Biochemist: A proline sits in a loop of our target, a phospholipase A2-like domain-containing protein from Bacillales, just ahead of two threonines and a helix. The binder is an antibody Fv.

Target sequence: MRRQRKAAFCFPGGYRWCGPGCSGPGEPINDVDAICKEHDLCYRRTGDHCKCDQAFLERMQLKIDPTTVKGRHARTMYHYMRYQSLFTCGFRKM

Starting design: VH: DVQLVESGGGLVQPGGSRKLSCAASGFTFSRHSMHWVRQAPEMGLEWVAYIDPNGNYPYYGDTVKGRFTISRDNPKNTLFLQMTSLRSEDTAMYYCARLDLPDITLPDYRTYWGQGTSVTVSS VL: NIMLTQSPSSLAVSAGERVTMSCKSTQSVFDSADKKNYLAWYQQKPGQSPKLLIYWASTRASGVPDRFTGSGSGTDFTLTINSVQPEDLAVYYCHQQYDGRTFGGGTKLEIK

The two are predicted to dock like this:
């Protein structure tokens, strides 16, 4: 069963799971996309944004490789999520 | 001016160890991934290792995996290659390289290579 | 691993002649996300470090003369030198960075 992609800001060029509102359908196109899919599913299952963001950062950091297009995308997504996690995790600690 | 200067090469016996250094200048070293690439005498180029800007994500070619360790000391602007269990086929010129590709939004990125340091593995 | 095969392994031409050399990969180096072929060409003159000529299959690096032209897509790539100059004596390597980092075996260009 295939969902048509709705108005979403998927990470440029063909990612299916990376980006605001970017939630499939279909199989991830690469390892970076797979990490994004896990993050989207984590939000849906738990609603615990801090925990999901921390897991994303841990996994995406392992995929940072600026020698490949995928690796550069991983770095960009990692840094973006690090900034966002300050609000989802820092507010919990305060 | 960007400069990459390798050192630490020389003659080493099979099974031995050697640590190469690469001194970087002319750019913000801690912001760039770095590579080692080698070239055996009268042979082609072989990519050896990658490390991310923070030094957390090393990556190795299959021929050196398990024997070589890439690392960096960002405060000292220095890249390293620790080689162990050396073999005759590791004999090569070893290049330190910054291999950033230009992009449409980052047209000033360029590739830079050092002049290399020679490692000879021989009895 | 993506392997690169270059042909011919060597050739000799007279100055002013047109030269074409081939690089073939065992898998596509086309990234569907950004629509780029992650295939580069390097020039290595005798006694020198490699120099980037072409990236993304067909984009000339800064300062590279326009007689150097890259073409191809997916798995088949070509470097063309429209009018060879004496200073073009070198070995030319293709390199892919789509998945892993792999150099071809090189094409040695000599000037008669």
């Amino acid at each position: 069963m295939r969902r048509q992609r709705k108005a979403a800001f998927c990470f440029p060029g063909g990612y299916r799971w990376c980006g605001p509102g970017c939630s499939g359908p279909g199989e991830p196109i690469n390892d970076v996309d797979a990490i994004c899919k896990e993050h989207d599913l984590c939000y849906r299952r738990t609603g615990d944004h801090c925990k999901c963001d921390q897991a994303f950062l841990e996994r995406m950091q392992l995929k940072i490789d600026p020698t490949t297009v995928k690796g550069r995308h991983a770095r960009t997504m990692y840094h973006y999520m690090r900034y966002q996690s300050l609000f989802t995790c820092g507010f919990r600690k305060m | 001016d960007v400069q990459l200067v390798e050192s630490g090469g020389g003659l080493v016996q099979p099974g031995g160890s050697r640590k190469l250094s690469c001194a970087a200048s002319g750019f913000t070293f801690s912001r760039h991934s770095m590579h080692w690439v080698r070239q055996a005498p009268e042979m082609g180029l072989e990519w050896v290792a990658y490390i991310d800007p923070n030094g957390n994500y090393p990556y190795y070619g299959d021929t050196v995996k398990g024997r070589f360790t890439i690392s960096r000391d960002n405060p000292k602007n220095t890249l390293f290659l620790q080689m162990t269990s050396l073999r005759s086929e590791d004999t090569a010129m070893y290049y330190c390289a910054r291999l950033d590709l230009p992009d449409i939004t980052l047209p000033d990125y360029r590739t830079y290579w050092g002049q290399g340091t020679s490692v000879t593995v021989s009895s | 691993n993506i392997m690169l095969t270059q042909s011919p392994s060597s050739l000799a031409v007279s100055a002013g002649e047109r030269v074409t050399m081939s690089c073939k990969s065992t898998q596509s180096v086309f990234d569907s996300a950004d629509k780029k072929n992650y295939l580069a060409w390097y020039q290595q003159k005798p006694g020198q470090s490699p120099k980037l000529l072409i990236y993304w299959a067909s984009t000339r690096a800064s300062g590279v003369p326009d007689r150097f032209t890259g073409s191809g897509s997916g798995t088949d790539f070509t470097l063309t030198i429209n009018s060879v100059q004496p200073e073009d004596l070198a070995v030319y390597y293709c390199h892919q960075q789509y998945d892993g980092r792999t150099f071809g075996g090189g094409t040695k260009l000599e000037i008669k």

Structural biologist: Structures and binding outcomes alike are computational estimates; nothing has been measured. Numbering is sequential along each chain. HC and LC mark the antibody's heavy and light chains, and unmarked residues are the target's. Each trial is compared with the reference, the best design so far.

Biochemist: Will the target be bound less tightly after HC p.Leu101Asn with LC p.Gln97Ser?

Structural biologist: Yes, less tightly, the prediction says. HC Leu101 in CDR-H3 has no stable contact, while LC Gln97 in CDR-L3 hydrogen-bonds to the Thr67 backbone. Serine may be too short for that, but the variant has no reliable pose to check.

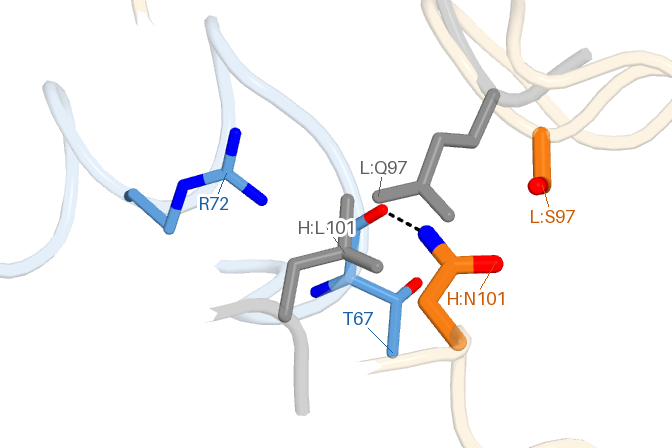
LC p.Gln97Ser and HC p.Leu101Asn near Thr67 and Arg72, with old side chains gray, new ones orange and target residues blue. Dashes in these pictures mark polar contacts in a single prediction; the discussion ignores those that don't recur across predictions.

Biochemist: Would HC p.Tyr59Ile with LC p.Asp34Asn tighten or loosen the grip?

Structural biologist: Tighten it greatly, as modelled, so this becomes the reference. In CDR-H2, HC Ile59 packs against Asp65, where tyrosine had no lasting contact. In CDR-L1, LC Asn34 gives up the aspartate's charge and its contact with Val69. The pose shifts, bringing HC Leu101 against Thr67, Thr68 and Val69. Neither mutation can be credited alone.

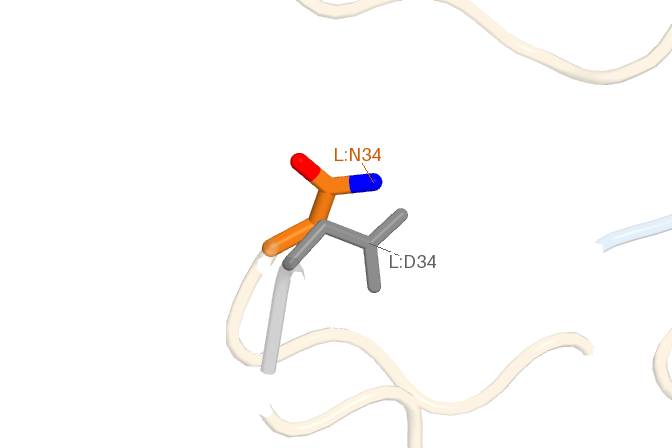
LC p.Asp34Asn, with the old binder overlaid on the new pose and no target residue near enough to draw.

Biochemist: Could HC p.Arg31Ser with HC p.Ile59Tyr boost binding?

Structural biologist: No, predicted binding stays about level. Neither residue at HC 31, in CDR-H1, holds the target. The restored tyrosine keeps the Asp65 contact, leans on Leu62 and hydrogen-bonds to the Leu62 and Ile64 backbones. Extra contacts need not pay, and isoleucine looks dispensable here.

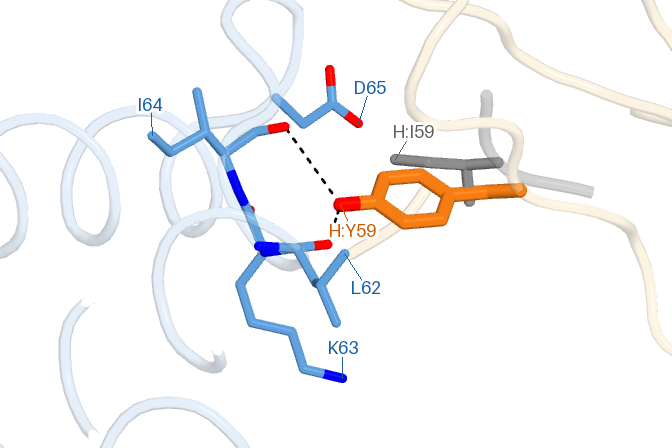
HC p.Ile59Tyr beside Leu62, Ile64 and Asp65.

Biochemist: How should HC p.Leu101Phe with LC p.Asp99Pro rank against the reference?

Structural biologist: Far below it in predicted binding, with no trustworthy pose. HC Leu101 lies against Thr67, Thr68, Val69 and Arg72, where a ring may not fit. In CDR-L3, LC Asp99 forms a salt bridge with Lys70, which uncharged proline cannot do.

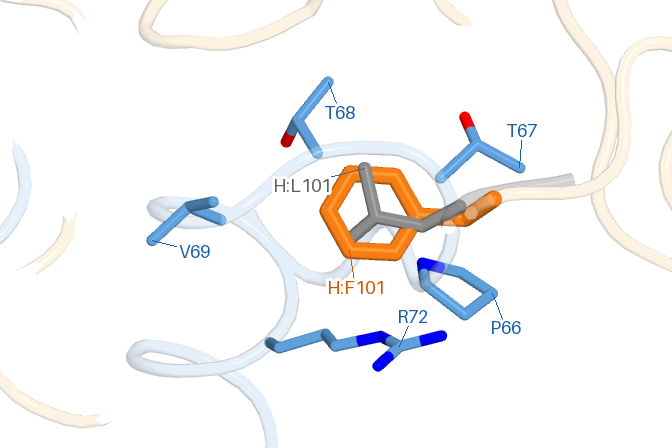
HC p.Leu101Phe overlaid on the reference pose, near Thr67, Val69 and Arg72.

Biochemist: Is binding better after LC p.Ser32Thr with LC p.Gln97Leu, or not?

Structural biologist: It's predicted to be worse. LC Ser32 only grazes Gly13, and threonine gains a hydrogen bond to that backbone. LC Leu97 keeps the main-chain bond with Val69 but loses the glutamine's bond to Thr67. A nonpolar side chain may sit poorly beside that polar backbone.

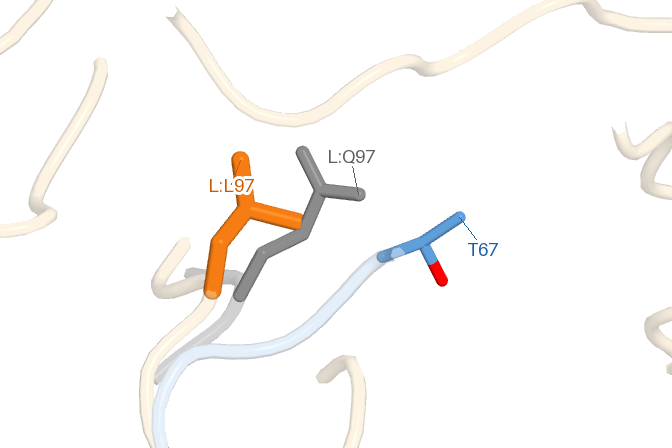
LC p.Gln97Leu beside Thr67.

Biochemist: Is the variant with HC p.Leu101Phe and LC p.Tyr38Arg predicted to bind more strongly?

Structural biologist: No, it appears to bind much more weakly, and its placement is uncertain. LC Tyr38 in CDR-L1 packs against Val69, and arginine would put a charge beside that hydrophobic residue. HC Phe101 again replaces the leucine's contacts with something unresolved; it is suspect, though never tested alone.

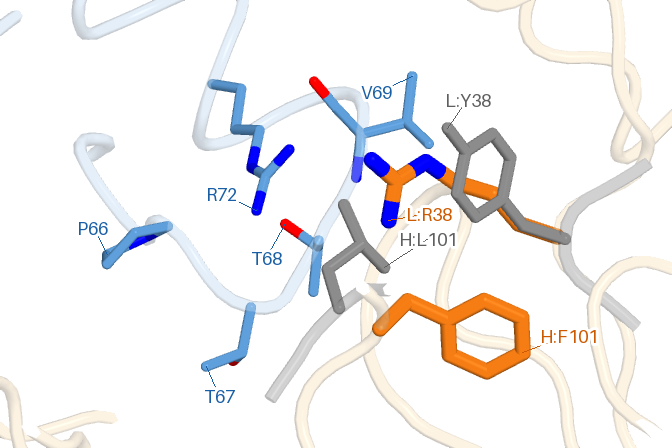
HC p.Leu101Phe and LC p.Tyr38Arg overlaid on the reference pose, near Thr67, Val69 and Arg72.

Biochemist: Will the target be held less tightly after LC p.Asp31His with LC p.Gly100Trp?

Structural biologist: Yes, far less tightly by prediction, and no convincing pose emerges. LC Asp31 rests on Val69, and LC Gly100 brushes Thr68. Both replacements add rings, so crowding is plausible.

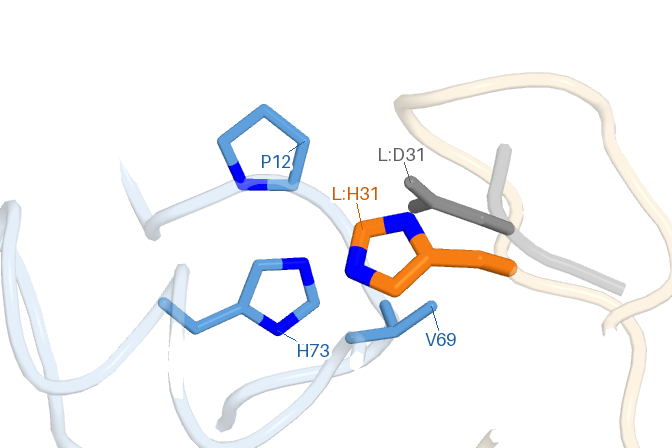
LC p.Asp31His overlaid on the reference pose, near Pro12, Val69 and His73.

Biochemist: Would LC p.Tyr98Asn with LC p.Gly100Ser tighten or loosen the grip?

Structural biologist: Neither, the model suggests. In CDR-L3, LC Asn98 keeps the tyrosine's packing on Val69 and its main-chain hydrogen bonds with Val69 and Lys70, which need no ring. LC Ser100 still just brushes Thr68. New hydrogen bonds, from the HC Leu101 backbone to Arg72 and from LC Asp31 to His73, bring no net gain.

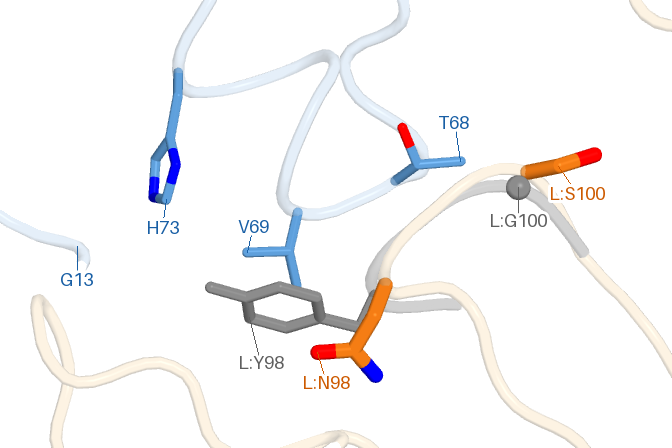
LC p.Tyr98Asn and LC p.Gly100Ser near Thr68, Val69 and His73.

Biochemist: Could HC p.Ser33Gly with HC p.Leu101Asn boost binding?

Structural biologist: Yes, a boost is predicted, and both are carried forward. HC Gly33 drops the serine's faint contact with Pro66 and Thr67, and HC Asn101 trades the leucine's broad packing for a light touch on Arg72. Hydrogen bonds from HC Tyr57 to Gln61 and LC Gln97 to Thr67 also go. But HC Asp103 gains a salt bridge with Arg72, which may outweigh those losses.

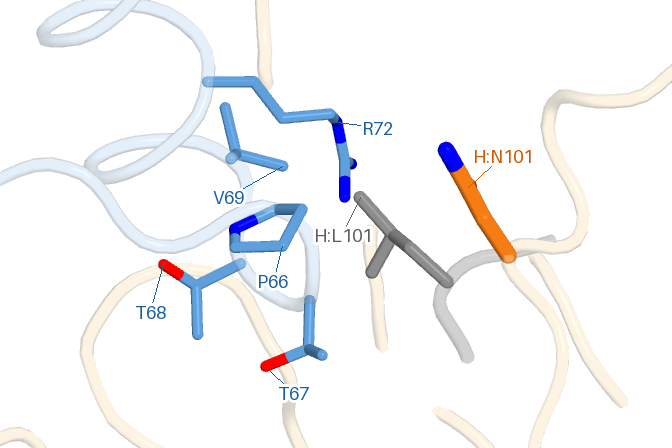
HC p.Leu101Asn near Thr67, Thr68, Val69 and Arg72.

Biochemist: How should HC p.Tyr57Leu with LC p.Gln97Ser rank?

Structural biologist: Above the reference in predicted binding, so it takes over. HC Tyr57 in CDR-H2 has no steady partner by now, whereas leucine meets the nonpolar ring of Pro66. LC Ser97 keeps the main-chain bond with Val69. LC Arg101 gains packing on Thr67, while LC Ser32 loses a hydrogen bond to Gly13. Both mutations from the first trial are now in the reference, so their effect evidently depends on context.

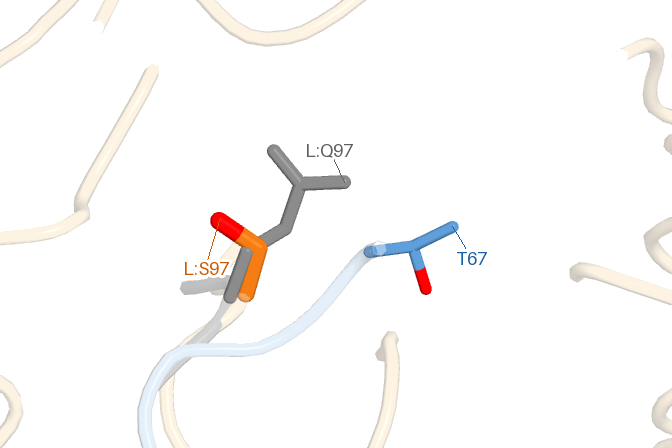
LC p.Gln97Ser beside Thr67.

Biochemist: Is binding better after LC p.Tyr98Ile with LC p.Asp99Glu, or not?

Structural biologist: It's computed to be far worse, without a dependable pose. The original pair grips Val69 and Lys70. Glutamate keeps the charge but may overshoot the salt bridge, and branched isoleucine may disturb the main-chain pairing.

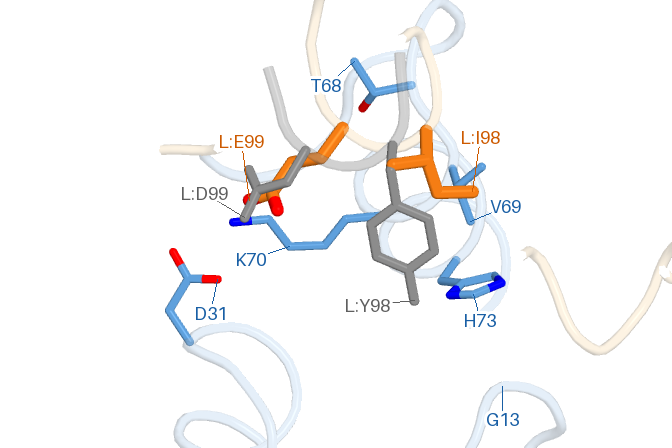
LC p.Tyr98Ile and LC p.Asp99Glu overlaid on the reference pose, near Val69, Lys70 and His73.

Biochemist: Is the variant with HC p.Tyr50Thr and LC p.Arg101Leu predicted to bind more strongly?

Structural biologist: No, far more weakly, and it finds no clear pose. HC Tyr50 in CDR-H2 covers Pro66 and Thr67, while LC Arg101 in CDR-L3 packs on Thr67 and hydrogen-bonds to its backbone. Threonine offers less surface, and leucine's side chain cannot donate that bond.

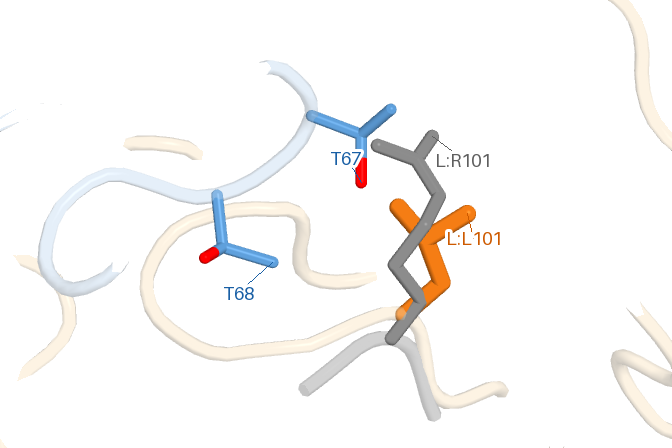
LC p.Arg101Leu overlaid on the reference pose, near Thr67 and Thr68.

Biochemist: Will the target be bound less tightly after HC p.Tyr50Ser with LC p.Ser32Gly?

Structural biologist: Yes, a large loss is predicted. HC Ser50 loses Pro66 and hardly reaches Thr67. LC position 32 goes from grazing Gly13 and Gly14 to grazing only Gly13. HC Pro102 gains packing on both threonines and HC Asp103 on Arg72, without compensating. The missing ring is the likelier cause.

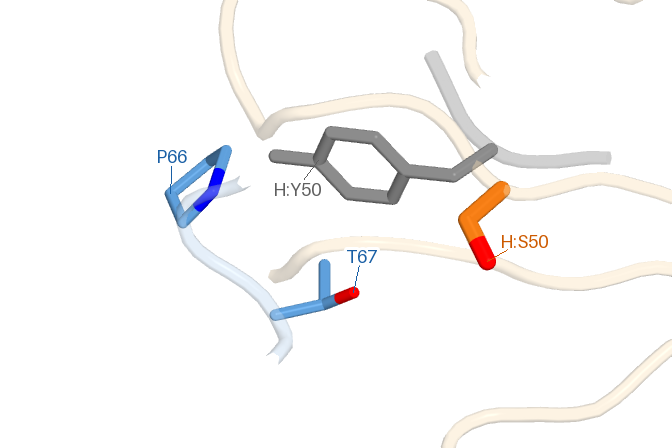
HC p.Tyr50Ser beside Pro66 and Thr67.

Biochemist: Would HC p.Leu57Val with LC p.Tyr98Gly tighten or loosen the grip?

Structural biologist: Loosen it sharply, in the model. The shorter HC Val57 loses Pro66. LC Gly98 keeps both main-chain bonds but stops packing on Val69, and may make the loop floppier. LC Ser32 regains its bond to Gly13, apparently too little to make up for the lost packing.

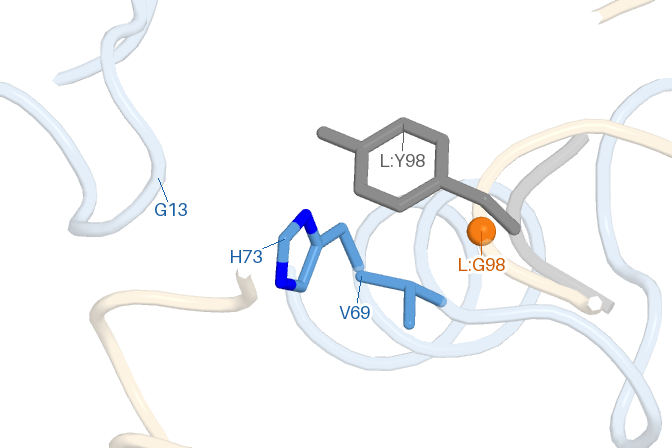
LC p.Tyr98Gly near Gly13, Val69 and His73.

Biochemist: Could LC p.Ser97Asp with LC p.Tyr98Asn boost binding?

Structural biologist: No, it is expected to reduce binding. Both positions keep their contacts with Val69, and LC 98 its bond with Lys70, so contacts don't explain it. Since LC Asn98 was tolerated earlier, I suspect the cost of burying aspartate's charge.

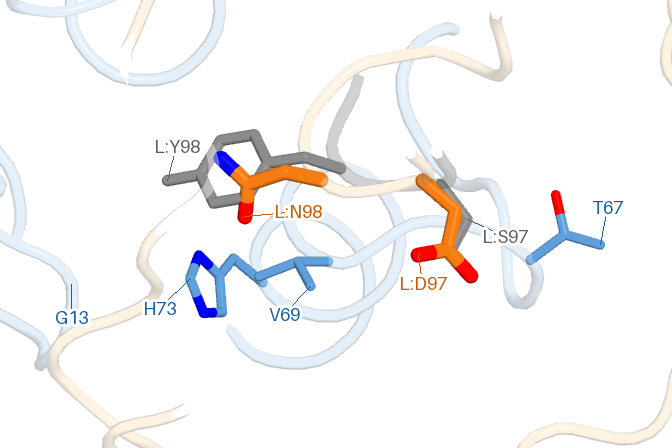
LC p.Tyr98Asn and LC p.Ser97Asp near Thr67, Val69 and His73.

Biochemist: How should HC p.Ile59Tyr with LC p.Arg101Tyr rank?

Structural biologist: Far below the reference, by prediction, with no credible pose. HC Ile59 touches Asp65, but tyrosine managed that in an earlier background. That points toward losing LC Arg101 and its hold on Thr67.

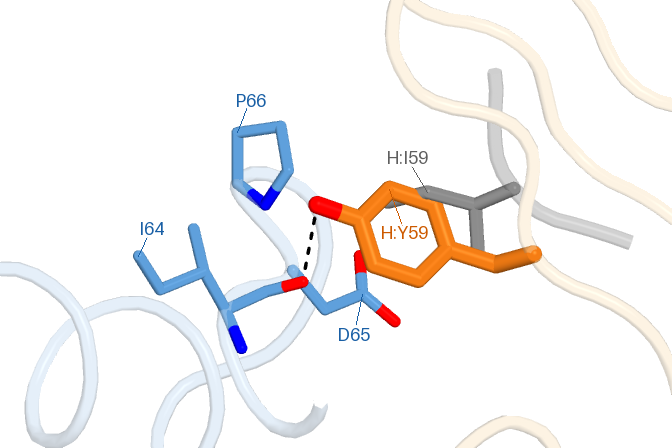
HC p.Ile59Tyr near Ile64, Asp65 and Pro66.

Biochemist: Is binding better after HC p.Ile59Pro with LC p.Arg101Trp, or not?

Structural biologist: Much worse, as computed, and the pose is again unresolved. Proline may distort the strand facing Asp65, and rigid tryptophan is unlikely to reproduce arginine's reach to the Thr67 backbone.

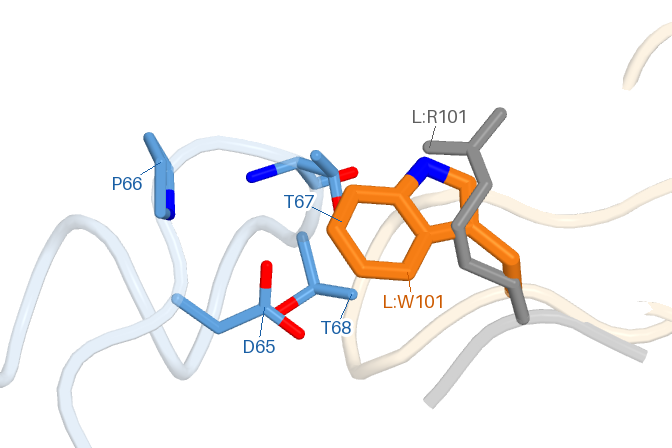
LC p.Arg101Trp overlaid on the reference pose, near Pro66, Thr67 and Thr68.

Biochemist: Is the variant with LC p.Tyr38Leu and LC p.Ser97Asp predicted to bind more strongly?

Structural biologist: No, it appears far weaker. LC Leu38 still packs on Val69 and LC Asp97 keeps its main-chain bond there, so the contacts leave this unexplained. The aspartate's charge and the loss of the tyrosine's broad face could both contribute.

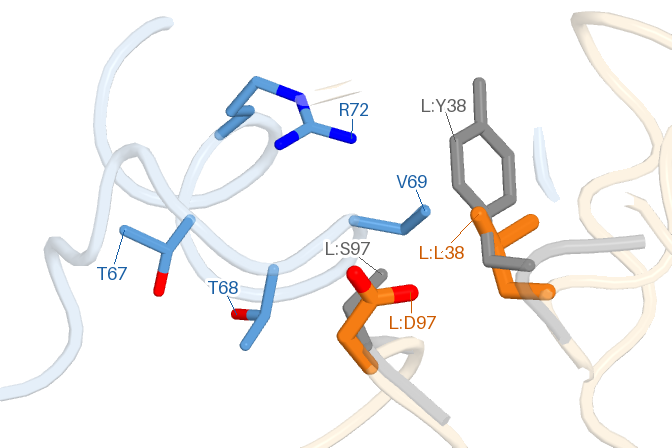
LC p.Ser97Asp and LC p.Tyr38Leu near Thr67, Val69 and Arg72.

Biochemist: Which design comes out best overall?

Structural biologist: The one from the tenth trial, predicted to bind far better than the start, with a confidently modelled interface. It carries HC p.Ser33Gly, p.Tyr57Leu, p.Tyr59Ile and p.Leu101Asn, and LC p.Asp34Asn and p.Gln97Ser.

Final design: VH: DVQLVESGGGLVQPGGSRKLSCAASGFTFSRHGMHWVRQAPEMGLEWVAYIDPNGNLPIYGDTVKGRFTISRDNPKNTLFLQMTSLRSEDTAMYYCARLDNPDITLPDYRTYWGQGTSVTVSS VL: NIMLTQSPSSLAVSAGERVTMSCKSTQSVFDSANKKNYLAWYQQKPGQSPKLLIYWASTRASGVPDRFTGSGSGTDFTLTINSVQPEDLAVYYCHQSYDGRTFGGGTKLEIK

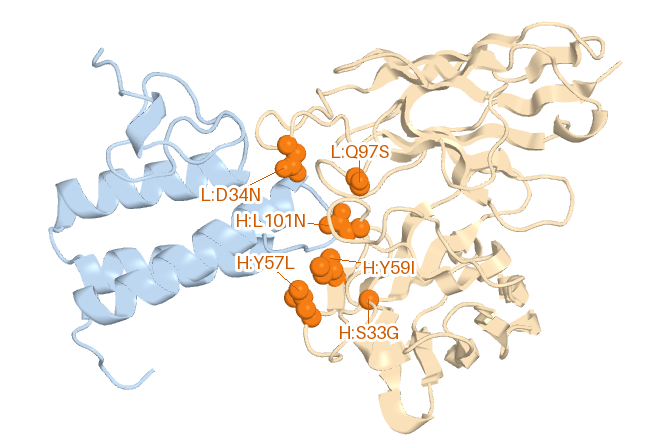
The final complex, target pale blue and binder pale orange, with side chains that differ from the start as orange spheres.

Biochemist: What does this target want from a binder?

Structural biologist: The predictions favor a close fit along Asp65 to Arg72. Around Pro66 and Thr67, they favor an aromatic HC Tyr50, a nonpolar side chain with the reach of HC Leu57, and LC Arg101 bonding to the target's backbone. Against Asp65, HC 59 accepts isoleucine or, in one background, tyrosine.

At the helix, they favor main-chain pairing through LC 97 and 98, with small, neutral serine at 97. Val69 is covered by LC Asp31, LC Tyr38 and tyrosine or asparagine at LC 98. Two aspartates meet the positive charges: LC Asp99 for Lys70 and HC Asp103 for Arg72.

They disfavor shrinking HC Tyr50, replacing LC Arg101, LC Asp99 or LC Tyr38, putting aspartate or leucine at LC 97, and adding rings at HC 101 or LC 100. Because the mutations come in pairs, each single-position preference remains an inference.